# A nanobody against an OsmC family peroxiredoxin

The target is an OsmC family peroxiredoxin from Sulfolobaceae.

Target sequence: MEFSISLYGDFENPTVEIPGRREKASKLYLEAPLYAFLISIPHCIAEAFESIAKKEGIKIKDCKVRAVYEIDEKQFMLGYPVIKKIKVFIYNSGCSSEELEEMIRKVKKECPIYLSFSEKIEILPGN

Starting nanobody, numbered sequentially along the chain: EVQLVESGGGLVQAGGSLRLSCVASGIDVEYARLAWYRQPPGNERDWVATIYEDRTLYADSVKGRFTVSRDNAKNTLYLQMNSLEPEDTATYYCWDLFHNIWGQGTLVTVSS

The two are predicted to dock like this:
């Protein structure tokens, strides 16, 4: 059982897309603690990506960061919305596949939220 | 603010039927991941059924007897309960995954 959150635009305060809604991240952070937790993950990754891109002169074009969350079905059946696995996909048509992979390696060195997990979130090119 | 309000509980005889409602505000039930849970007296809360997009899931104990559905125009989640048994006696709750919010519950009592 999975769901996803997609982030677009200026990653200082991105537009967040969830099923049936588009809102600014700043608004959703106030709505529920689970939203604040879930959105902060791709948001921190997106900010790190954007920062590296600016620093290295890499073009950002049609950029999206999509986080996919796998629910722990056993815990869900008990009434607990526990996240089992997190994958983050970075899409950027402004660079080559090779450049995207190198930038992802750098995000993994700089993103505080990525670095805070002992069991690492997967960060992948989205194509 | 997100709120879920259950209704439709009551006393019913074994073999009877009952439909529960959960009216949502602050979310759109069409896109929400919603579930029914129940808490039998003196026991832990058990999962009953889930609806998300075009998928429905049921606990084994209610398969074939209970049906979850929604009316998007009324922003309402339903639980149709048929062939009720005394073991179905519980307070029934609706729940929203994204907000981790519960309704206040509606009591169903099934008499033999």
């Amino acid at each position: 059982m999975e769901f996803s959150i997609s982030l677009y635009g200026d990653f200082e305060n991105p537009t967040v897309e969830i099923p049936g809604r588009r809102e600014k991240a700043s608004k959703l952070y106030l709505e529920a603690p689970l939203y604040a937790f879930l959105i902060s993950i791709p948001h921190c990754i997106a900010e790190a990506f954007e920062s590296i891109a600016k620093k290295e002169g890499i073009k950002i074009k049609d950029c999206k960061v999509r986080a996919v969350y796998e629910i722990d079905e056993k815990q869900f059946m008990l009434g607990y919305p526990v996240i089992k696995k997190i994958k983050v996909f970075i899409y950027n048509s402004g660079c080559s596949s090779e450049e995207l992979e190198e930038m992802i390696r750098k995000v993994k060195k700089e993103c505080p939220i990525y670095l805070s997990f002992s069991e690492k979130i997967e960060i992948l090119p989205g194509n | 603010e997100v709120q879920l309000v259950e209704s439709g509980g009551g006393l019913v005889q074994a073999g009877g039927s009952l439909r529960l409602s959960c009216v949502a505000s602050g979310i759109d039930v069409e896109y929400a991941r919603l579930a029914w849970y129940r808490q039998p007296p003196g026991n832990e809360r058990d999962w009953v059924a889930t609806i998300y997009e075009d998928r429905t899931l049921y606990a084994d104990s209610v398969k074939g007897r209970f049906t979850v559905s929604r009316d998007n125009a009324k922003n309402t989640l339903y639980l149709q309960m048929n062939s009720l048994e005394p073991e179905d006696t519980a307070t029934y709750y609706c729940w929203d995954l994204f907000h981790n919010i519960w309704g206040q519950g509606t009591l169903v009592t099934v008499s033999s």

Every structure and binding outcome here comes from computation rather than measurement.

## E to R at position 53

Carrying E to R at position 53, the binder is predicted to attach much more firmly. In CDR2, E53 has no stable contact, and R53 only grazes target P19. The binder settles differently, however: its R33 and T50 gain hydrogen bonds to the backbone of target M77, and its framework W47 moves from M77 to L78. The gain may owe more to this repositioning than to the arginine's own contact. This design becomes the parent sequence.

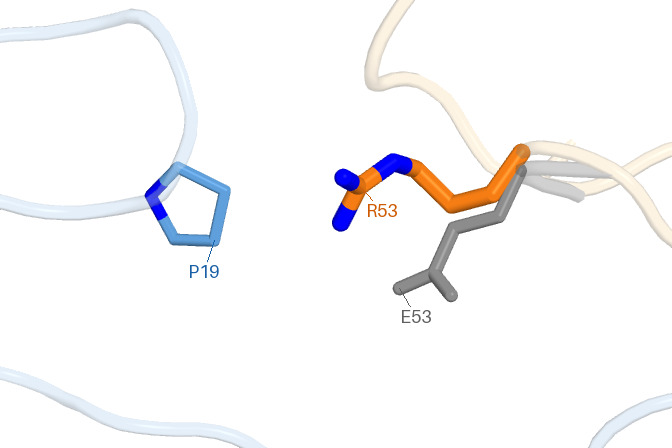
E to R at position 53, with the old binder laid onto the new pose, the old side chain in gray, the new in orange and target P19 in blue. Here and below, any dashes link polar atoms that lie close in one sampled model; the discussion ignores those that don't recur across predictions.

## A to G at position 32

With A to G at position 32, predicted affinity sinks far below that of the parent sequence. A32, in CDR1, makes no lasting contact with the target, yet the glycine design cannot be placed reliably. Contacts do not explain this, though glycine may make the loop too flexible.

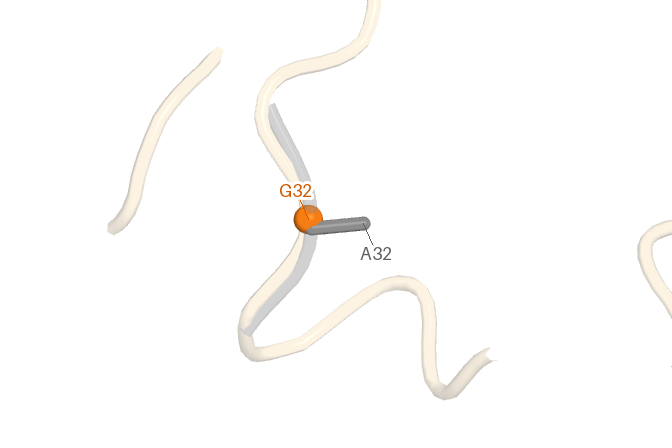
A to G at position 32, laid onto the earlier pose, with no target residue near enough to draw.

## L to F at position 57

The replacement is L to F at position 57, and expected affinity is much worse. In CDR2, L57 rests against target M77 and L78, two hydrophobic helix residues. With phenylalanine, no dependable binding arrangement emerges. The ring is also hydrophobic, but may be too broad and rigid for this surface.

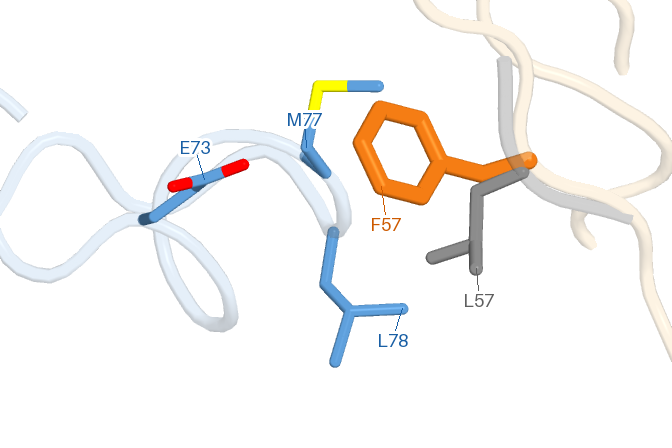
L to F at position 57, laid onto the earlier pose beside target E73, M77 and L78.

## R to A at position 33

Consider R to A at position 33: it is predicted to help binding. In CDR1, R33 lies against target F76 and hydrogen bonds to the backbone of F76 and M77. Alanine gives up these bonds but still touches F76. Perhaps the bonds do not repay the cost of confining a long, charged side chain beside a hydrophobic patch. The parent sequence now carries both A33 and R53.

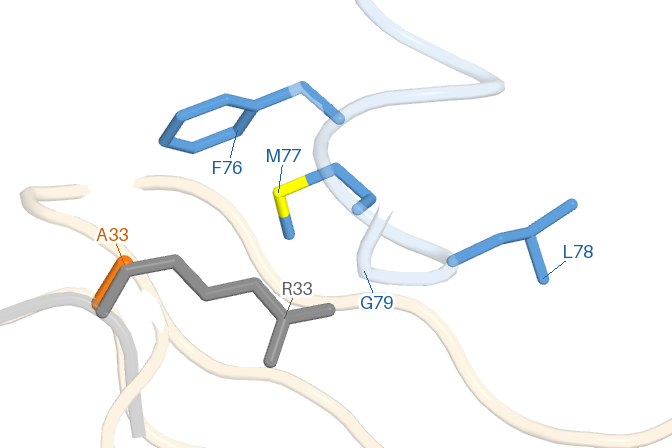
R to A at position 33, with target F76, M77, L78 and G79.

## T to V at position 50

The design with T to V at position 50 is expected to bind far less strongly. T50, in CDR2, touches target M77 and hydrogen bonds to its backbone. Valine is similar in size but lacks the hydroxyl, and meets target F76 instead.

The binder shifts, with its W47 moving from target L78 to M77, its Y52 from target F76 to F3, and its A33 losing F76. This suggests that the hydroxyl keeps the binder aligned on the helix.

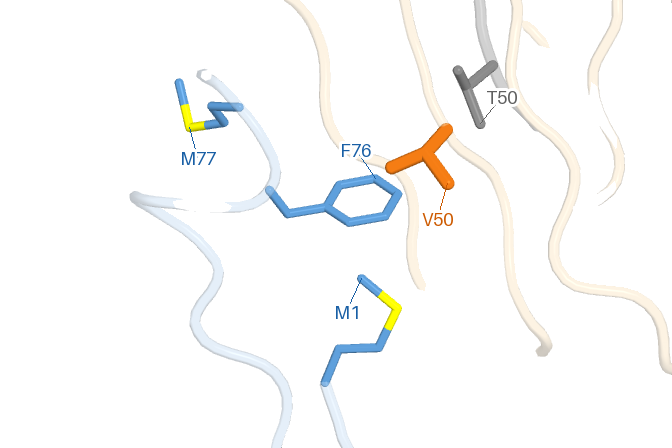
T to V at position 50, with target M1, F76 and M77.

## L to M at position 57

If we introduce L to M at position 57, modelled binding stays about steady. Methionine keeps leucine's contacts with target M77 and L78 and also reaches K74, while binder W47 gains a hydrogen bond to the M77 backbone. A flexible hydrophobic chain appears to fit where a ring does not. The added contacts bring no clear advantage, so the parent sequence keeps L57.

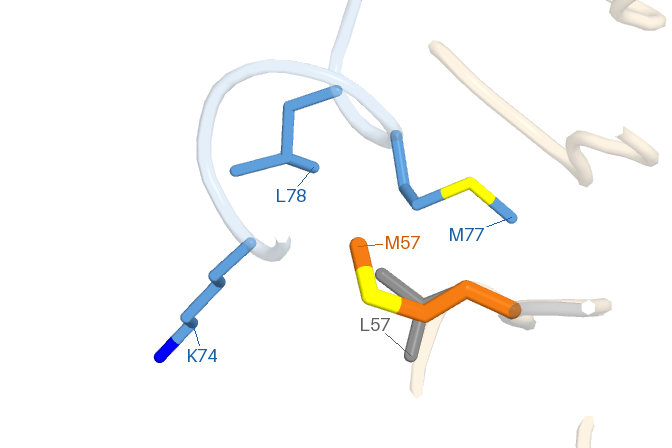
L to M at position 57, with target K74, M77 and L78.

## A to Y at position 33

With A to Y at position 33, the binder is predicted to hold the target far less firmly. A33 sits against target F76, whereas the tyrosine design has no trustworthy placement. The space beside F76 probably cannot take a large, rigid ring.

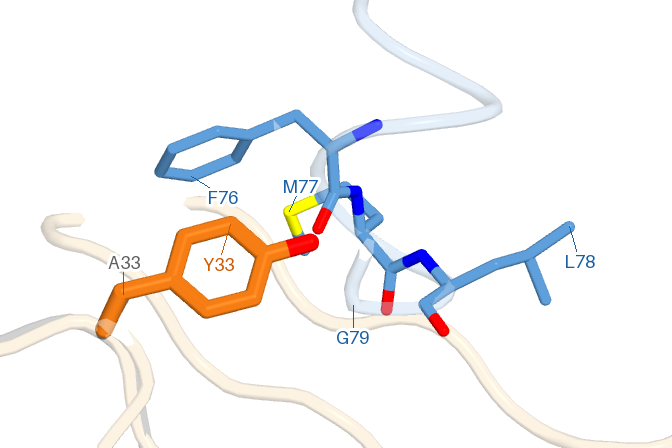
A to Y at position 33, laid onto the earlier pose beside target F76, M77, L78 and G79.

## A to V at position 33

For A to V at position 33, computed affinity falls far below that of the parent sequence. Valine touches target F76 as alanine does, but binder F98 loses its own contact with that ring. Size alone is an unlikely explanation, since the longer arginine is accommodated. Valine's branching next to the backbone may disturb how the binder closes around F76.

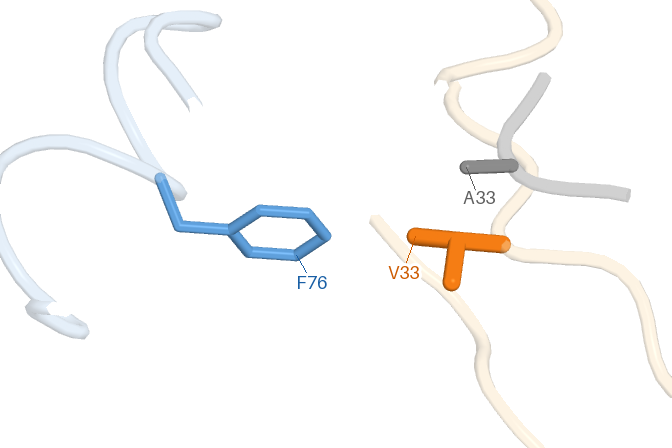
A to V at position 33, with target F76.

## L to A at position 97

Here the replacement is L to A at position 97, and predicted affinity worsens sharply. L97, in CDR3, covers target F76, G79 and P81, where the helix gives way to a loop. Alanine holds none of these contacts and probably leaves a nonpolar surface unfilled.

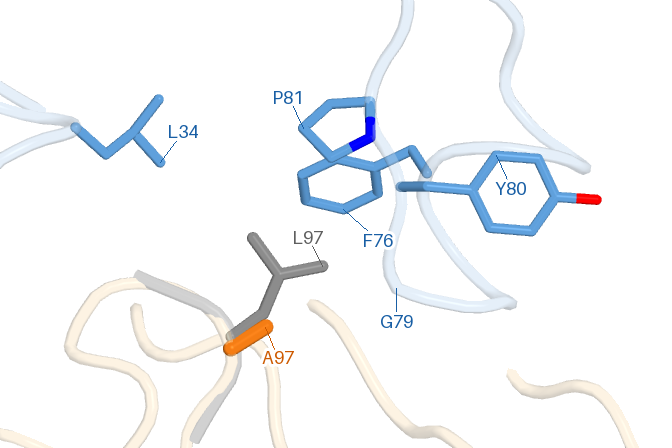
L to A at position 97, with target L34, F76, G79, Y80 and P81.

## L to M at position 97

Take L to M at position 97: it makes little difference to predicted binding. Methionine spans target F76, G79 and P81 just as leucine does, although binder F98 loses touch with target F3. A hydrophobic chain with enough reach and flexibility seems able to stand in. The parent sequence retains L97.

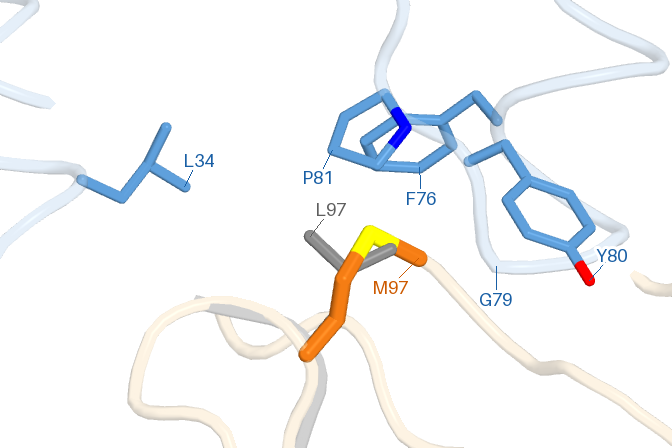
L to M at position 97, with target L34, F76, G79, Y80 and P81.

## H to N at position 99

The design with H to N at position 99 is predicted to bind much less strongly. H99, in CDR3, lies against target E31 and Y35 and hydrogen bonds to E31. Asparagine instead hydrogen bonds to target R21 and Y35, with a backbone hydrogen bond to Y35 as well.

Elsewhere, binder V2 meets target R21, binder D28 bonds backbone to backbone with target G20, and binder W47 bonds to the target M77 backbone. Binder Y31 loses target P19 and G20, however, and binder R55 no longer rests against target E73. The new polar contacts apparently fail to make up for the histidine ring's fit and the packing lost elsewhere.

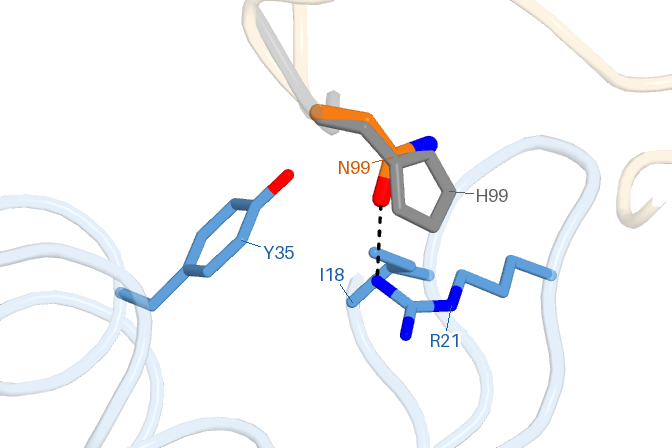
H to N at position 99, with the old binder laid onto the new pose beside target I18, R21 and Y35.

## R to W at position 53

If we introduce R to W at position 53, the prediction is much looser binding. R53 only brushes target E2 and P19, yet with tryptophan the binder finds no convincing position. As arginine also outperforms glutamate here, a flexible positive side chain may suit the surroundings of the acidic E2, though such light contacts cannot settle the question.

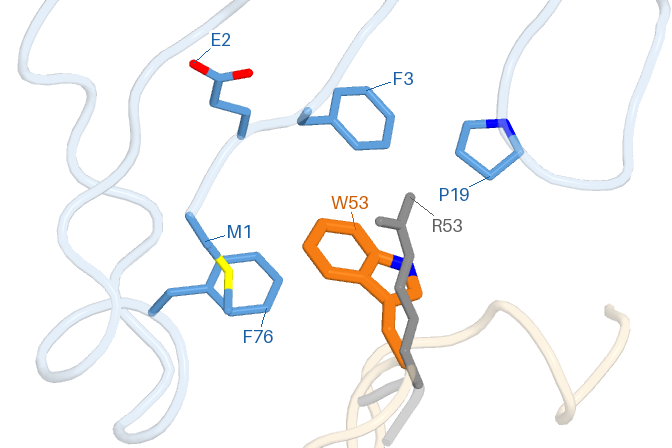
R to W at position 53, laid onto the earlier pose beside target M1, E2, F3, P19 and F76.

## T to N at position 56

Carrying T to N at position 56, the binder is expected to attach far less firmly. T56, in CDR2, makes only glancing contact with target M77. Asparagine has no persistent contact, and the binder changes position. So small a lost contact does not explain so large an effect; threonine may help to shape the local backbone.

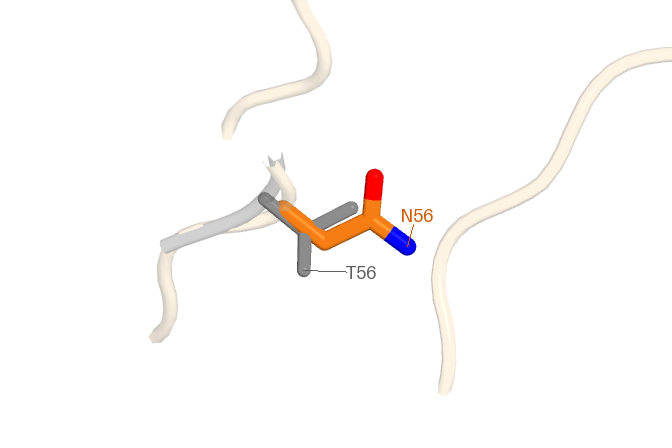
T to N at position 56, with the old binder laid onto the new pose and no target residue near enough to draw.

## L to I at position 97

With L to I at position 97, modelled affinity drops far below that of the parent sequence. Isoleucine keeps target G79 but loses F76 and P81, and binder L57 parts from target L78. Since leucine and isoleucine are isomers, shape is the likely cause: a chain that branches beside the backbone seems unable to cover the surface that leucine and methionine reach.

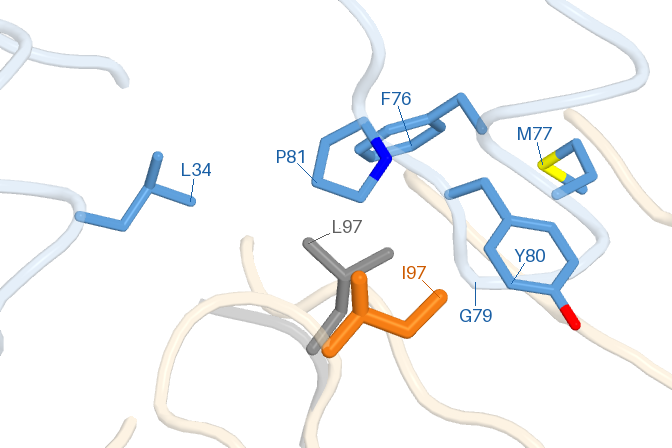
L to I at position 97, with target L34, F76, M77, G79, Y80 and P81.

## T to L at position 50

This design carries T to L at position 50, and its predicted affinity is worse. Leucine exchanges threonine's contact and hydrogen bond with target M77 for contacts with target M1 and F76. The binder shifts much as it does with valine: its W47 leaves target L78 for F76 and M77, its Y52 turns from target F76 to F3, and its A33 loses F76. That both nonpolar replacements act similarly supports a positioning role for the hydroxyl.

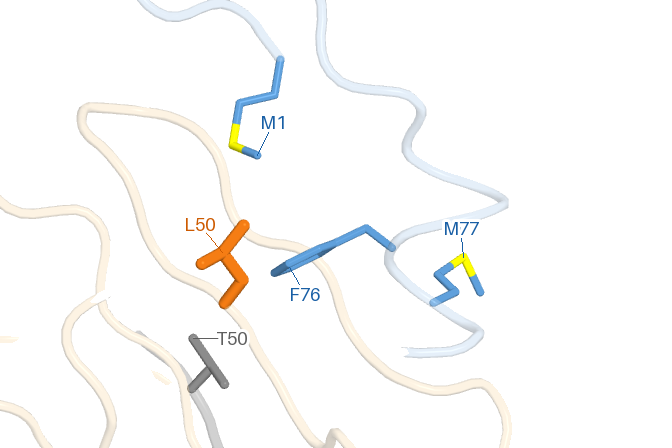
T to L at position 50, with target M1, F76 and M77.

## Y to H at position 52

Consider Y to H at position 52: it is predicted to hurt binding greatly. Y52, in CDR2, lies against target M1 and F76, while the histidine design yields no reliable complex. The smaller, more polar ring is probably a poor partner for these hydrophobic side chains.

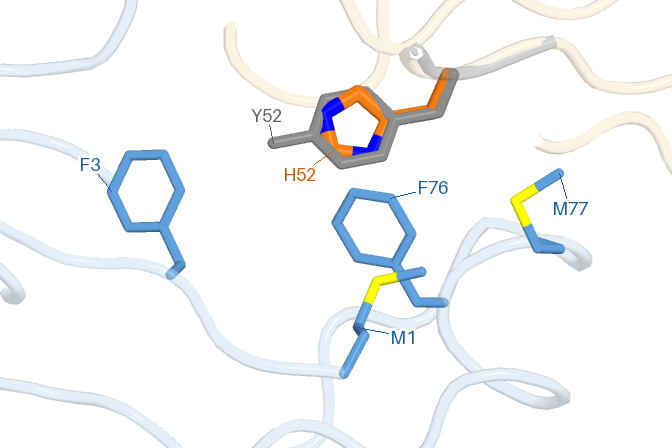
Y to H at position 52, laid onto the earlier pose beside target M1, F3, F76 and M77.

## The resulting design

The best design combines E to R at position 53 with R to A at position 33. It is predicted to bind far better than the starting nanobody, although confidence in its modelled interface is only moderate.

Final sequence: EVQLVESGGGLVQAGGSLRLSCVASGIDVEYAALAWYRQPPGNERDWVATIYRDRTLYADSVKGRFTVSRDNAKNTLYLQMNSLEPEDTATYYCWDLFHNIWGQGTLVTVSS

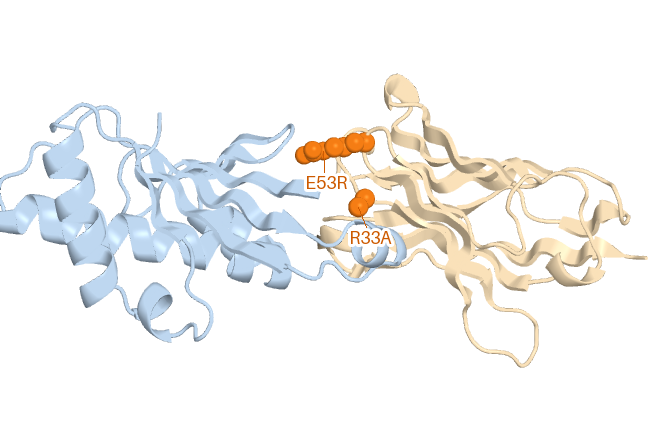
The whole final complex, with the target in pale blue, the binder in pale orange and the side chains that differ from the start as orange spheres.

## What this target wants from a binder

The predictions favor a largely hydrophobic grip on the target's stretch from F76 to P81. Binder A33, Y52, L97 and F98 surround target F76, with alanine preferred at position 33 and tyrosine over histidine at 52. Binder positions 57 and 97 take leucine or methionine, the former position covering target M77 and L78, the latter extending to G79 and P81. Binder W47 and W95 also touch this stretch, but are untested.

Among the binder's polar residues, the predictions favor T50, which hydrogen bonds to the target M77 backbone, and H99, which meets target E31 and Y35. They also favor R53, T56 and A32 despite little or no direct contact. The salt bridge from binder R55 to target E73 and the contact of binder Y31 with target P19 and G20 complete the modelled interface, though neither is tested alone.

The binder replacements predicted to be worth avoiding are glycine at 32, valine or tyrosine at 33, valine or leucine at 50, histidine at 52, tryptophan at 53, asparagine at 56 or 99, phenylalanine at 57, and alanine or isoleucine at 97. Across these designs, a side chain's shape and its effect on the binder's position appear to matter more than simply adding contacts.